The target is a TNase-like domain-containing protein from Bacteria candidate phyla.

Target sequence, possibly a single domain: MSPFIVSAVSEVDAFRVMYGWKMGSRSGAFIRLANYHGPRKGNPGYEKAVKMLTALVLGKRIHVGKVVKVKGKDLVAEIFVNGRNLNEYLN

Starting antibody Fv, numbered sequentially along each chain: VH: QVQLLESGGKLVKPGGSLRLSCAASGFTFDDYAMIWIRQAPGKGLEWISYINYSGSKTIYADSLMGRFTISRDNAKNSLYLQMNSLRTEDTAVYYCARSPGGGDGLITAEDLNIHWGQGTLVTVSS VL: DIVMTQSPLSLPVTPGEPASISCRSSQSLLYNNRFNLLEWYLQKPGQSPQLLIYLASNRASGVPDRFSGSGSGTDFTLKISRVEAEDAGVYYCMQDRTYTYTFGGGTKVEIK

Predicted complex (target, then binder):
């Protein structure tokens, strides 16, 4: 899977990629981290997770691993930054 | 533009009570966690309290010993701090602030800034 | 509670010269062997504080690149490579390792 450059973060675990993603006839602007179990909006630690995730990915290259599904216009997948699964930083 | 306007600071006697208000505008208030921070005259900054976007979860600095209560009214775009059993060491400028991190929308590097109000002075003196 | 200790308390600086501010924490601020949960703020005279650096080394939006943060664990440094008149104010470090956030005592930077 080609590397993607993240241009924005949404809901802590979804990343807008600069030129979008395409898989067959499906396409979209966001790649969502599969199996995210960190804090969600409303829980203490959410704002901290946003800071950490933004520092890891915003303006950076990410690599998509196993694609789990397409949910709406989001590509749900394993995501790697600097050779490590992103979940290893967030859990 | 984000605006936060504190009010209610005044002179109160030790042992008294006071409620501070913070009026928010220029953003979707119920998308953001909010905090209170204070600064005693000539002293540094002291974080006091946090409330999540819905008001369902709150966190307080240990130094308050249960004397203060943070709350919000999302219908009125307002944040509150109820201060009880006031002491002279509570004399400070009190700031409300919007925590970093967006609501359900897009989060960019610019959303990592804390946005502060202008402050309201509370003086606790005999 | 995590205690944050800054030095110096006061730092007079000639414009154009570098400045360096130290912050120490009583406990490690390193999270998941990756993130140092420390921020730097500047409070200019008569103003509310503004964020300069988050996660020890990342400049906040709009902060000039003459500001840089470094350090890990318990020892952190803020550097200003060439101080300008507008940099005067009180600098605070803050730990974000716990939900009870604590600030250092501040370093007053004065332009001579």
């Amino acid at each position: 899977m080609s590397p993607f450059i993240v241009s924005a973060v949404s809901e802590v675990d979804a990343f807008r990629v600069m030129y979008g993603w395409k898989m067959g006839s499906r396409s979209g602007a966001f790649i969502r981290l599969a199996n995210y179990h960190g804090p969600r909006k409303g829980n203490p630690g959410y704002e901290k997770a946003v800071k950490m995730l933004t520092a890891l990915v915003l303006g950076k290259r990410i690599h998509v691993g196993k694609v789990v599904k397409v949910k709406g216009k989001d590509l749900v997948a394993e995501i790697f930054v600097n050779g490590r699964n992103l979940n290893e930083y967030l859990n | 533009q984000v605006q936060l306007l504190e009010s209610g600071g005044k002179l109160v006697k030790p042992g008294g009570s006071l409620r501070l208000s913070c009026a928010a505008s220029g953003f979707t208030f119920d998308d953001y966690a909010m905090i209170w921070i204070r600064q005693a005259p000539g002293k540094g900054l002291e974080w006091i309290s946090y409330i999540n976007y819905s008001g369902s979860k709150t966190i307080y600095a240990d130094s308050l010993m249960g004397r203060f209560t943070i709350s919000r009214d999302n219908a009125k775009n307002s944040l509150y701090l109820q201060m009880n059993s006031l002491r002279t060491e509570d004399t400070a400028v009190y700031y409300c602030a919007r925590s970093p991190g967006g609501g359900d929308g897009l989060i960019t590097a610019e959303d990592l800034n804390i946005h502060w109000g202008q402050g309201t002075l509370v003086t606790v003196s005999s | 509670d995590i205690v944050m200790t800054q030095s110096p308390l006061s730092l007079p600086v000639t414009p154009g010269e570098p400045a360096s501010i130290s912050c120490r924490s009583s406990q490690s601020l390193l999270y998941n062997n990756r993130f140092n949960l420390l921020e730097w703020y500047l409070q200019k005279p008569g103003q509310s504080p503004q964020l300069l650096i988050y996660l020890a080394s990342n400049r906040a939006s709009g902060v000039p690149d003459r500001f840089s943060g470094s350090g890990s664990g318990t020892d952190f440094t803020l550097k200003i490579s060439r101080v300008e008149a507008e940099d005067a104010g009180v600098y605070y470090c803050m730990q974000d390792r716990t939900y009870t956030y604590t600030f250092g005592g501040g370093t007053k930077v004065e332009i001579k």

All structures and binding effects described here are computed predictions rather than measurements.

The first candidate, heavy-chain Asn52Ser + Asn113Phe, is predicted to bind much worse than the starting design, which serves as the baseline. Asn52 in CDR-H2 hydrogen-bonds to the backbone of target Gly42, while Asn113 in CDR-H3 makes no lasting contact. Serine may be too short to keep that bond, but the candidate cannot be placed reliably and neither replacement can be singled out.

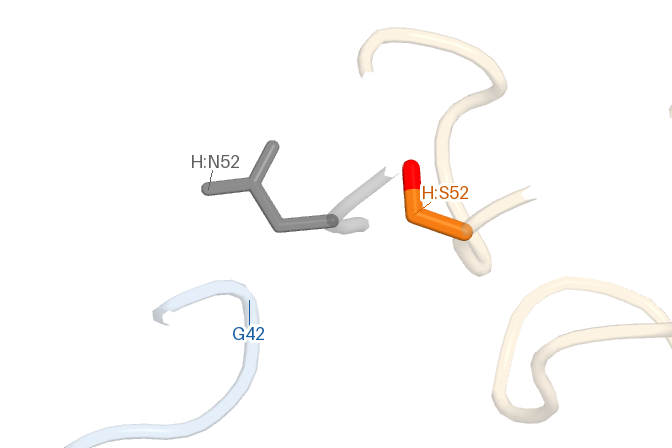
Heavy-chain Asn52Ser near target Gly42, with the old side chain gray, the new one orange and the target blue. In every panel, a dashed line is a polar contact in that particular model; some don't hold up in repeat predictions, and the text doesn't count them.

Light-chain Asp96Glu + Tyr99Asp is predicted to bind much better. Both positions lie in CDR-L3. Glu96 preserves the aspartate's salt bridge to target Lys51 and backbone hydrogen bond to Lys48. Position 99 trades packing on target Pro44 and Gly45 for a salt bridge to Lys48, which also gains a hydrogen bond from the light-chain Thr98 backbone. Giving both helix lysines acidic partners plausibly explains the gain, and the pair enters the baseline.

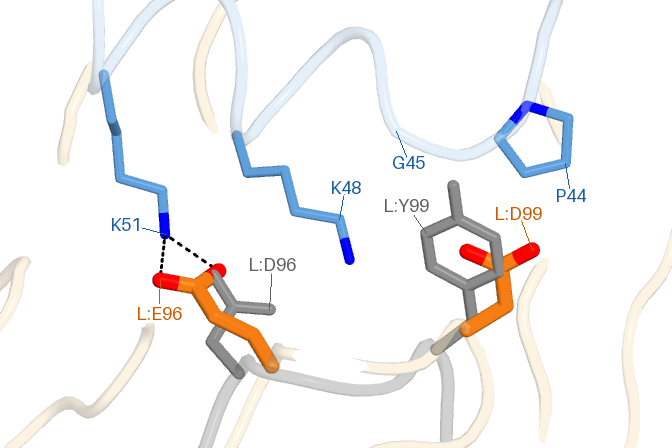
Light-chain Asp96Glu + Tyr99Asp with target Pro44, Gly45, Lys48 and Lys51.

With heavy-chain Leu106Tyr + light-chain Asn32His, predicted binding is worse. In CDR-H3, tyrosine keeps the leucine's contacts with target strand residues Ala8 and Phe30 but exchanges Ser10 for Arg16. In CDR-L1, histidine shifts a hydrogen bond from the backbone of target Tyr89 to that of Asn91. These exchanges offer no clear explanation for the decline.

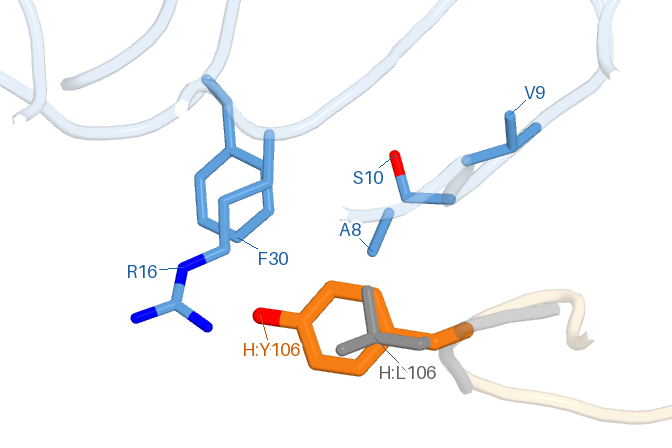
Heavy-chain Leu106Tyr with target Ala8, Ser10, Arg16 and Phe30.

Heavy-chain Pro100Lys + light-chain Asn32Trp is expected to bind much worse. Lys100 in CDR-H3 adds target Val50 to the proline's contact with Lys51, but brings like charges together. Trp32 spreads over target Ala49, Met52, Tyr89 and Leu90, yet the hydrogen bond to Tyr89 disappears, as does light-chain Phe35's packing on that residue. The extra contact apparently fails to offset one or both drawbacks.

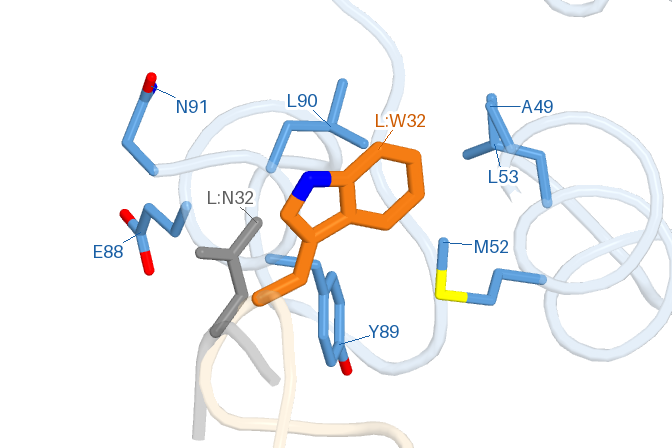
Light-chain Asn32Trp with target Ala49, Met52, Tyr89 and Leu90.

Heavy-chain Ile107Tyr leaves predicted binding essentially unchanged and is not retained. Either residue at this CDR-H3 position packs against target Val9 and Val50 and forms a backbone-to-backbone hydrogen bond with Val9. That bond needs no particular side chain, which may explain the tolerance.

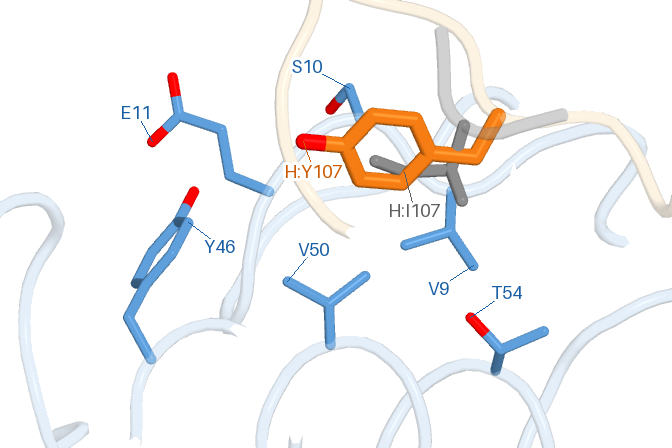
Heavy-chain Ile107Tyr with target Val9 and Val50.

The candidate carrying heavy-chain Asn52Lys + Tyr53Asp is predicted to bind worse. Lys52 hydrogen-bonds to target Asn43 instead of Gly42, while heavy-chain Lys57 loses its own bond to Asn43. Asp53 makes a backbone hydrogen bond with Gly42 but gives up the tyrosine's packing on target Lys41, without forming a salt bridge. The original pair seems to fit this target loop more closely.

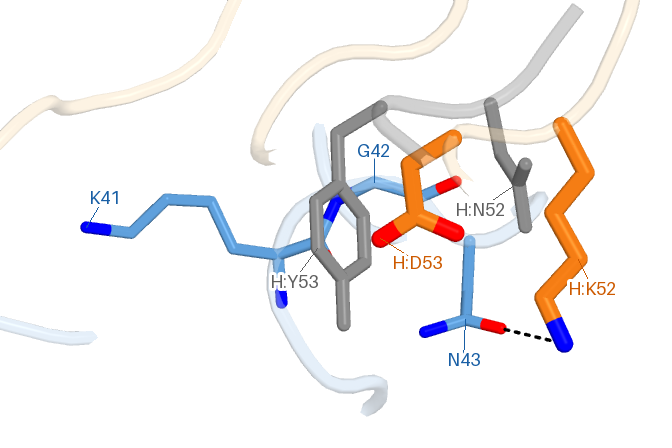
Heavy-chain Asn52Lys + Tyr53Asp with target Lys41, Gly42 and Asn43.

For heavy-chain Ala33His + Pro100Arg, the prediction is much worse binding, with no trustworthy arrangement of the complex. In the baseline, Ala33 in CDR-H1 grazes target Glu47 and Pro100 rests against Lys51. Histidine might crowd the first site, or arginine might repel the lysine at the second.

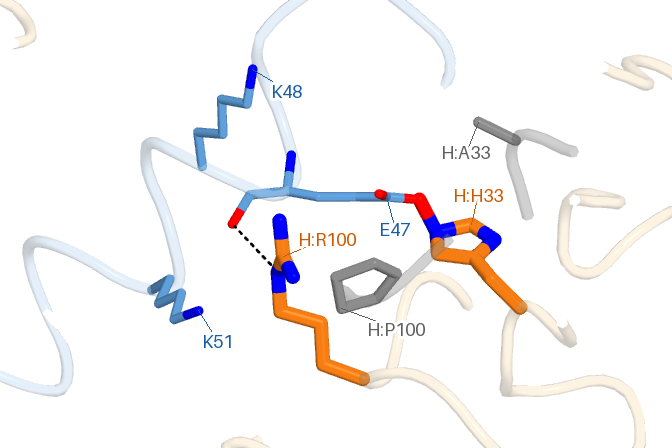
Heavy-chain Ala33His + Pro100Arg with target Glu47, Lys48 and Lys51.

Light-chain Asn32Gly + Phe35Tyr is also predicted to bind much worse. Glycine gives up both the hydrogen bond and the packing with target Tyr89 and only brushes Glu88. Tyr35, also in CDR-L1, retains the ring's contacts with target Met52, Leu56 and Tyr89 and adds a hydrogen bond to the Met52 backbone. The visible loss is at position 32, although placing a hydroxyl in a hydrophobic patch could cost something too.

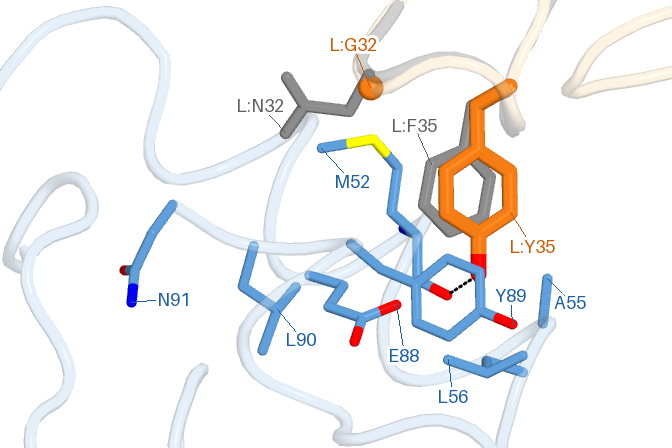
Light-chain Asn32Gly + Phe35Tyr with target Met52, Leu56, Glu88 and Tyr89.

On its own, light-chain Leu55Pro makes predicted binding much worse. The CDR-L2 leucine packs against target Lys51 and Met52, whereas proline makes only glancing contact with Ala55. Proline probably lacks the reach to cover this helix face and may also distort its own loop. New heavy-chain contacts elsewhere do not compensate.

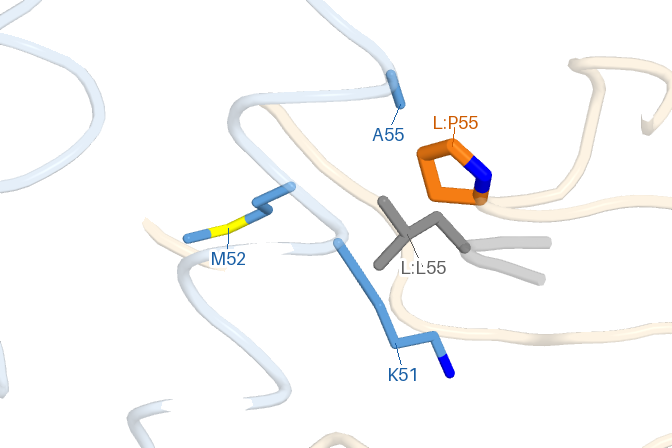
Light-chain Leu55Pro with target Lys51, Met52 and Ala55.

Heavy-chain Ala33Arg + light-chain Asn58Phe is expected to bind much worse, and its position on the target is uncertain. The original residues lie at the fringes of target Glu47 and Ala55, respectively, the asparagine in CDR-L2. Arginine could in principle pair with the glutamate, but a light contact need not mean there is room for a large side chain.

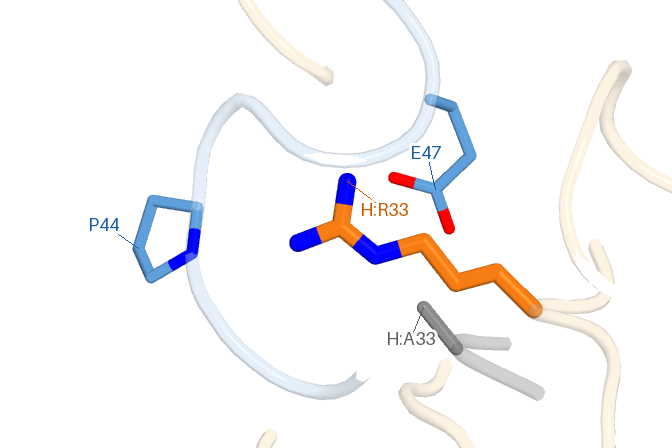
Heavy-chain Ala33Arg with target Pro44 and Glu47.

Predicted binding is much worse with heavy-chain Gly103Glu + light-chain Glu39Tyr, again without a dependable model of the complex. Gly103 in CDR-H3 only skims target Lys41, but Glu39 in CDR-L1 forms a salt bridge with Lys51 that tyrosine cannot reproduce. That loss is a plausible cause, though the glycine's flexibility may also matter.

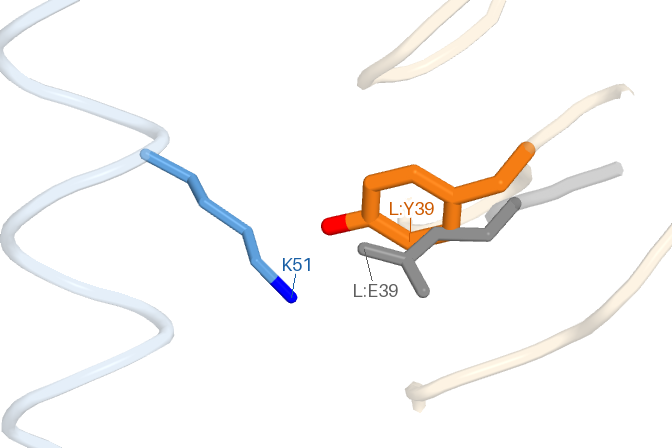
Light-chain Glu39Tyr with target Lys51.

The single replacement light-chain Phe35Met is predicted to bind much worse. Methionine still touches target Met52 and Leu56 but misses Tyr89, and light-chain Asn32 stops packing on Tyr89 as well. Hydrophobicity alone seems insufficient here, and the broad, rigid ring probably helps span the two target helices.

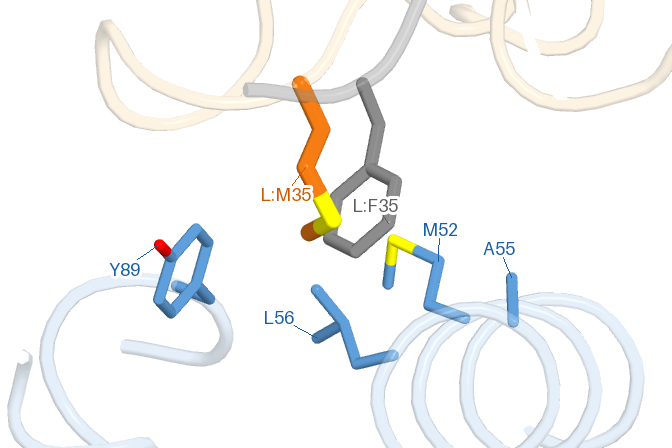
Light-chain Phe35Met with target Met52, Leu56 and Tyr89.

Light-chain Asp99Gly likewise gives much worse predicted binding. The salt bridge to target Lys48 vanishes, glycine makes no persistent contact, and light-chain Glu96 loses its backbone hydrogen bond to the same lysine. This lone replacement supports a real role for Asp99 in the earlier gain, through its charge and perhaps the shape of CDR-L3.

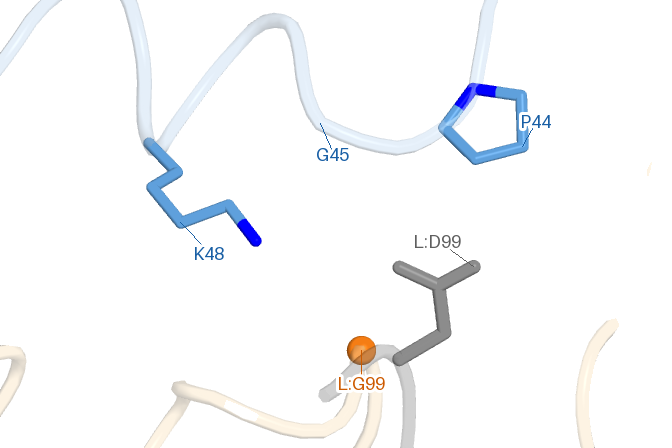
Light-chain Asp99Gly with target Pro44, Gly45 and Lys48.

The candidate with light-chain Leu55Gln + Glu96Gln is predicted to bind much worse and cannot be positioned with confidence. One glutamine makes the packing partner of target Lys51 and Met52 polar, and the other removes a charge that pairs with Lys51. Either could weaken recognition of this lysine.

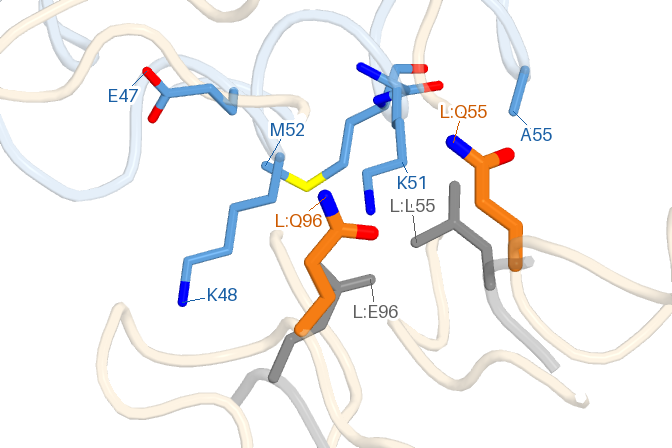
Light-chain Leu55Gln + Glu96Gln, laid onto the baseline's pose, with target Lys48, Lys51 and Met52.

For light-chain Arg34Lys + Phe35Ala, much worse binding is predicted, and no reliable complex emerges. Both original CDR-L1 residues pack on target Tyr89, and Phe35 also covers Met52 and Leu56. Since methionine already falls short at position 35, alanine is a likely liability, while the lysine's effect remains unresolved.

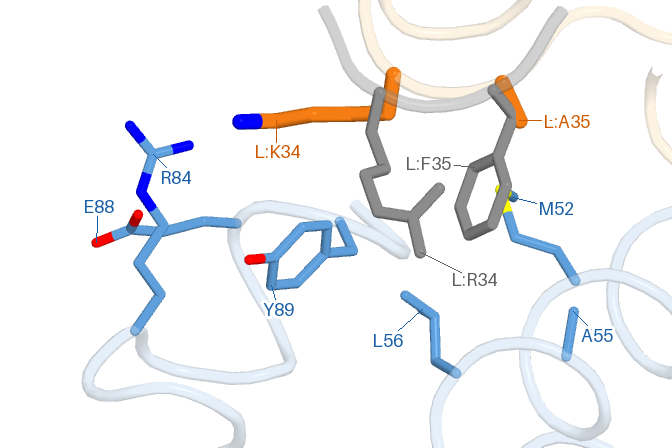
Light-chain Arg34Lys + Phe35Ala with target Met52, Leu56 and Tyr89.

Heavy-chain Pro100Phe is predicted to bind better. Phenylalanine keeps the proline's contact with target Lys51 and extends to Thr54, one helical turn away, although a few packing contacts elsewhere are lost. An uncharged ring can lie along the lysine's hydrocarbon stem without the repulsion that lysine or arginine may have brought to this position. Phe100 joins the baseline.

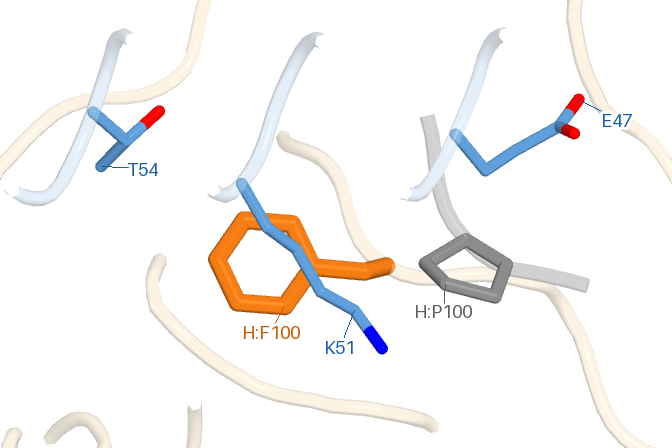
Heavy-chain Pro100Phe with target Glu47, Lys51 and Thr54.

With heavy-chain Asp104Gly + Leu112Met, predicted binding is better than that baseline, and both CDR-H3 replacements are kept. Asp104, which pairs with target Lys41 in the starting design, has no stable partner by now, and glycine merely brushes Ser10. Met112 exchanges the leucine's packing on target Leu58 for faint contacts with Thr54 and Leu58. Elsewhere, light-chain Tyr54 gains packing on target Thr54, while light-chain Arg34 approaches the like-charged target Arg84. The loop may settle more easily, but the contacts do not clearly account for the gain.

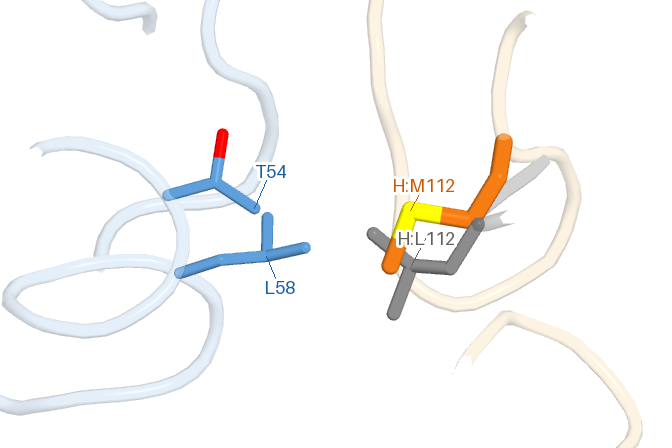
Heavy-chain Leu112Met with target Thr54 and Leu58.

The best design overall therefore carries light-chain Asp96Glu + Tyr99Asp and heavy-chain Pro100Phe + Asp104Gly + Leu112Met. It is predicted to bind much better than the starting design, with a confidently modelled interface.

Its sequence is: VH: QVQLLESGGKLVKPGGSLRLSCAASGFTFDDYAMIWIRQAPGKGLEWISYINYSGSKTIYADSLMGRFTISRDNAKNSLYLQMNSLRTEDTAVYYCARSFGGGGGLITAEDMNIHWGQGTLVTVSS VL: DIVMTQSPLSLPVTPGEPASISCRSSQSLLYNNRFNLLEWYLQKPGQSPQLLIYLASNRASGVPDRFSGSGSGTDFTLKISRVEAEDAGVYYCMQERTDTYTFGGGTKVEIK

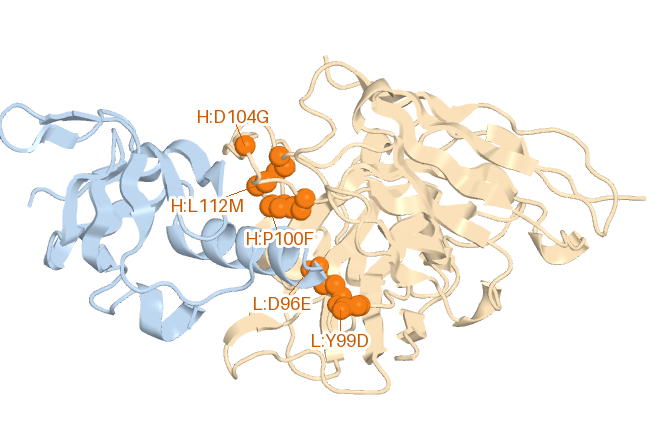
The final complex, with the target pale blue, the binder pale orange and side chains that differ from the start as orange spheres.

The predictions favor a binder that meets the target's helix lysines with acids: light-chain Asp99 for Lys48, and light-chain Glu39 and Glu96 for Lys51. Around these charges they favor nonpolar packing, with heavy-chain Phe100 over target Val50, Lys51 and Thr54, light-chain Leu55 over Lys51 and Met52, and light-chain Phe35 over Met52 and Leu56. At the edges, heavy-chain Asn52 and Tyr53 suit the target's Lys41–Gly42 loop, and heavy-chain Leu106 suits Ala8 and Phe30. Heavy-chain position 107 bonds to target Val9 through its backbone and accepts either isoleucine or tyrosine.

The clearest things to avoid are removing the acid at light-chain 99, the ring at light-chain 35 or the leucine at light-chain 55. On evidence from paired replacements only, the predictions also disfavor positive charge at heavy-chain 100, bulk at heavy-chain 33, neutralizing the partners of target Lys51, and replacing heavy-chain Asn52 or light-chain Asn32.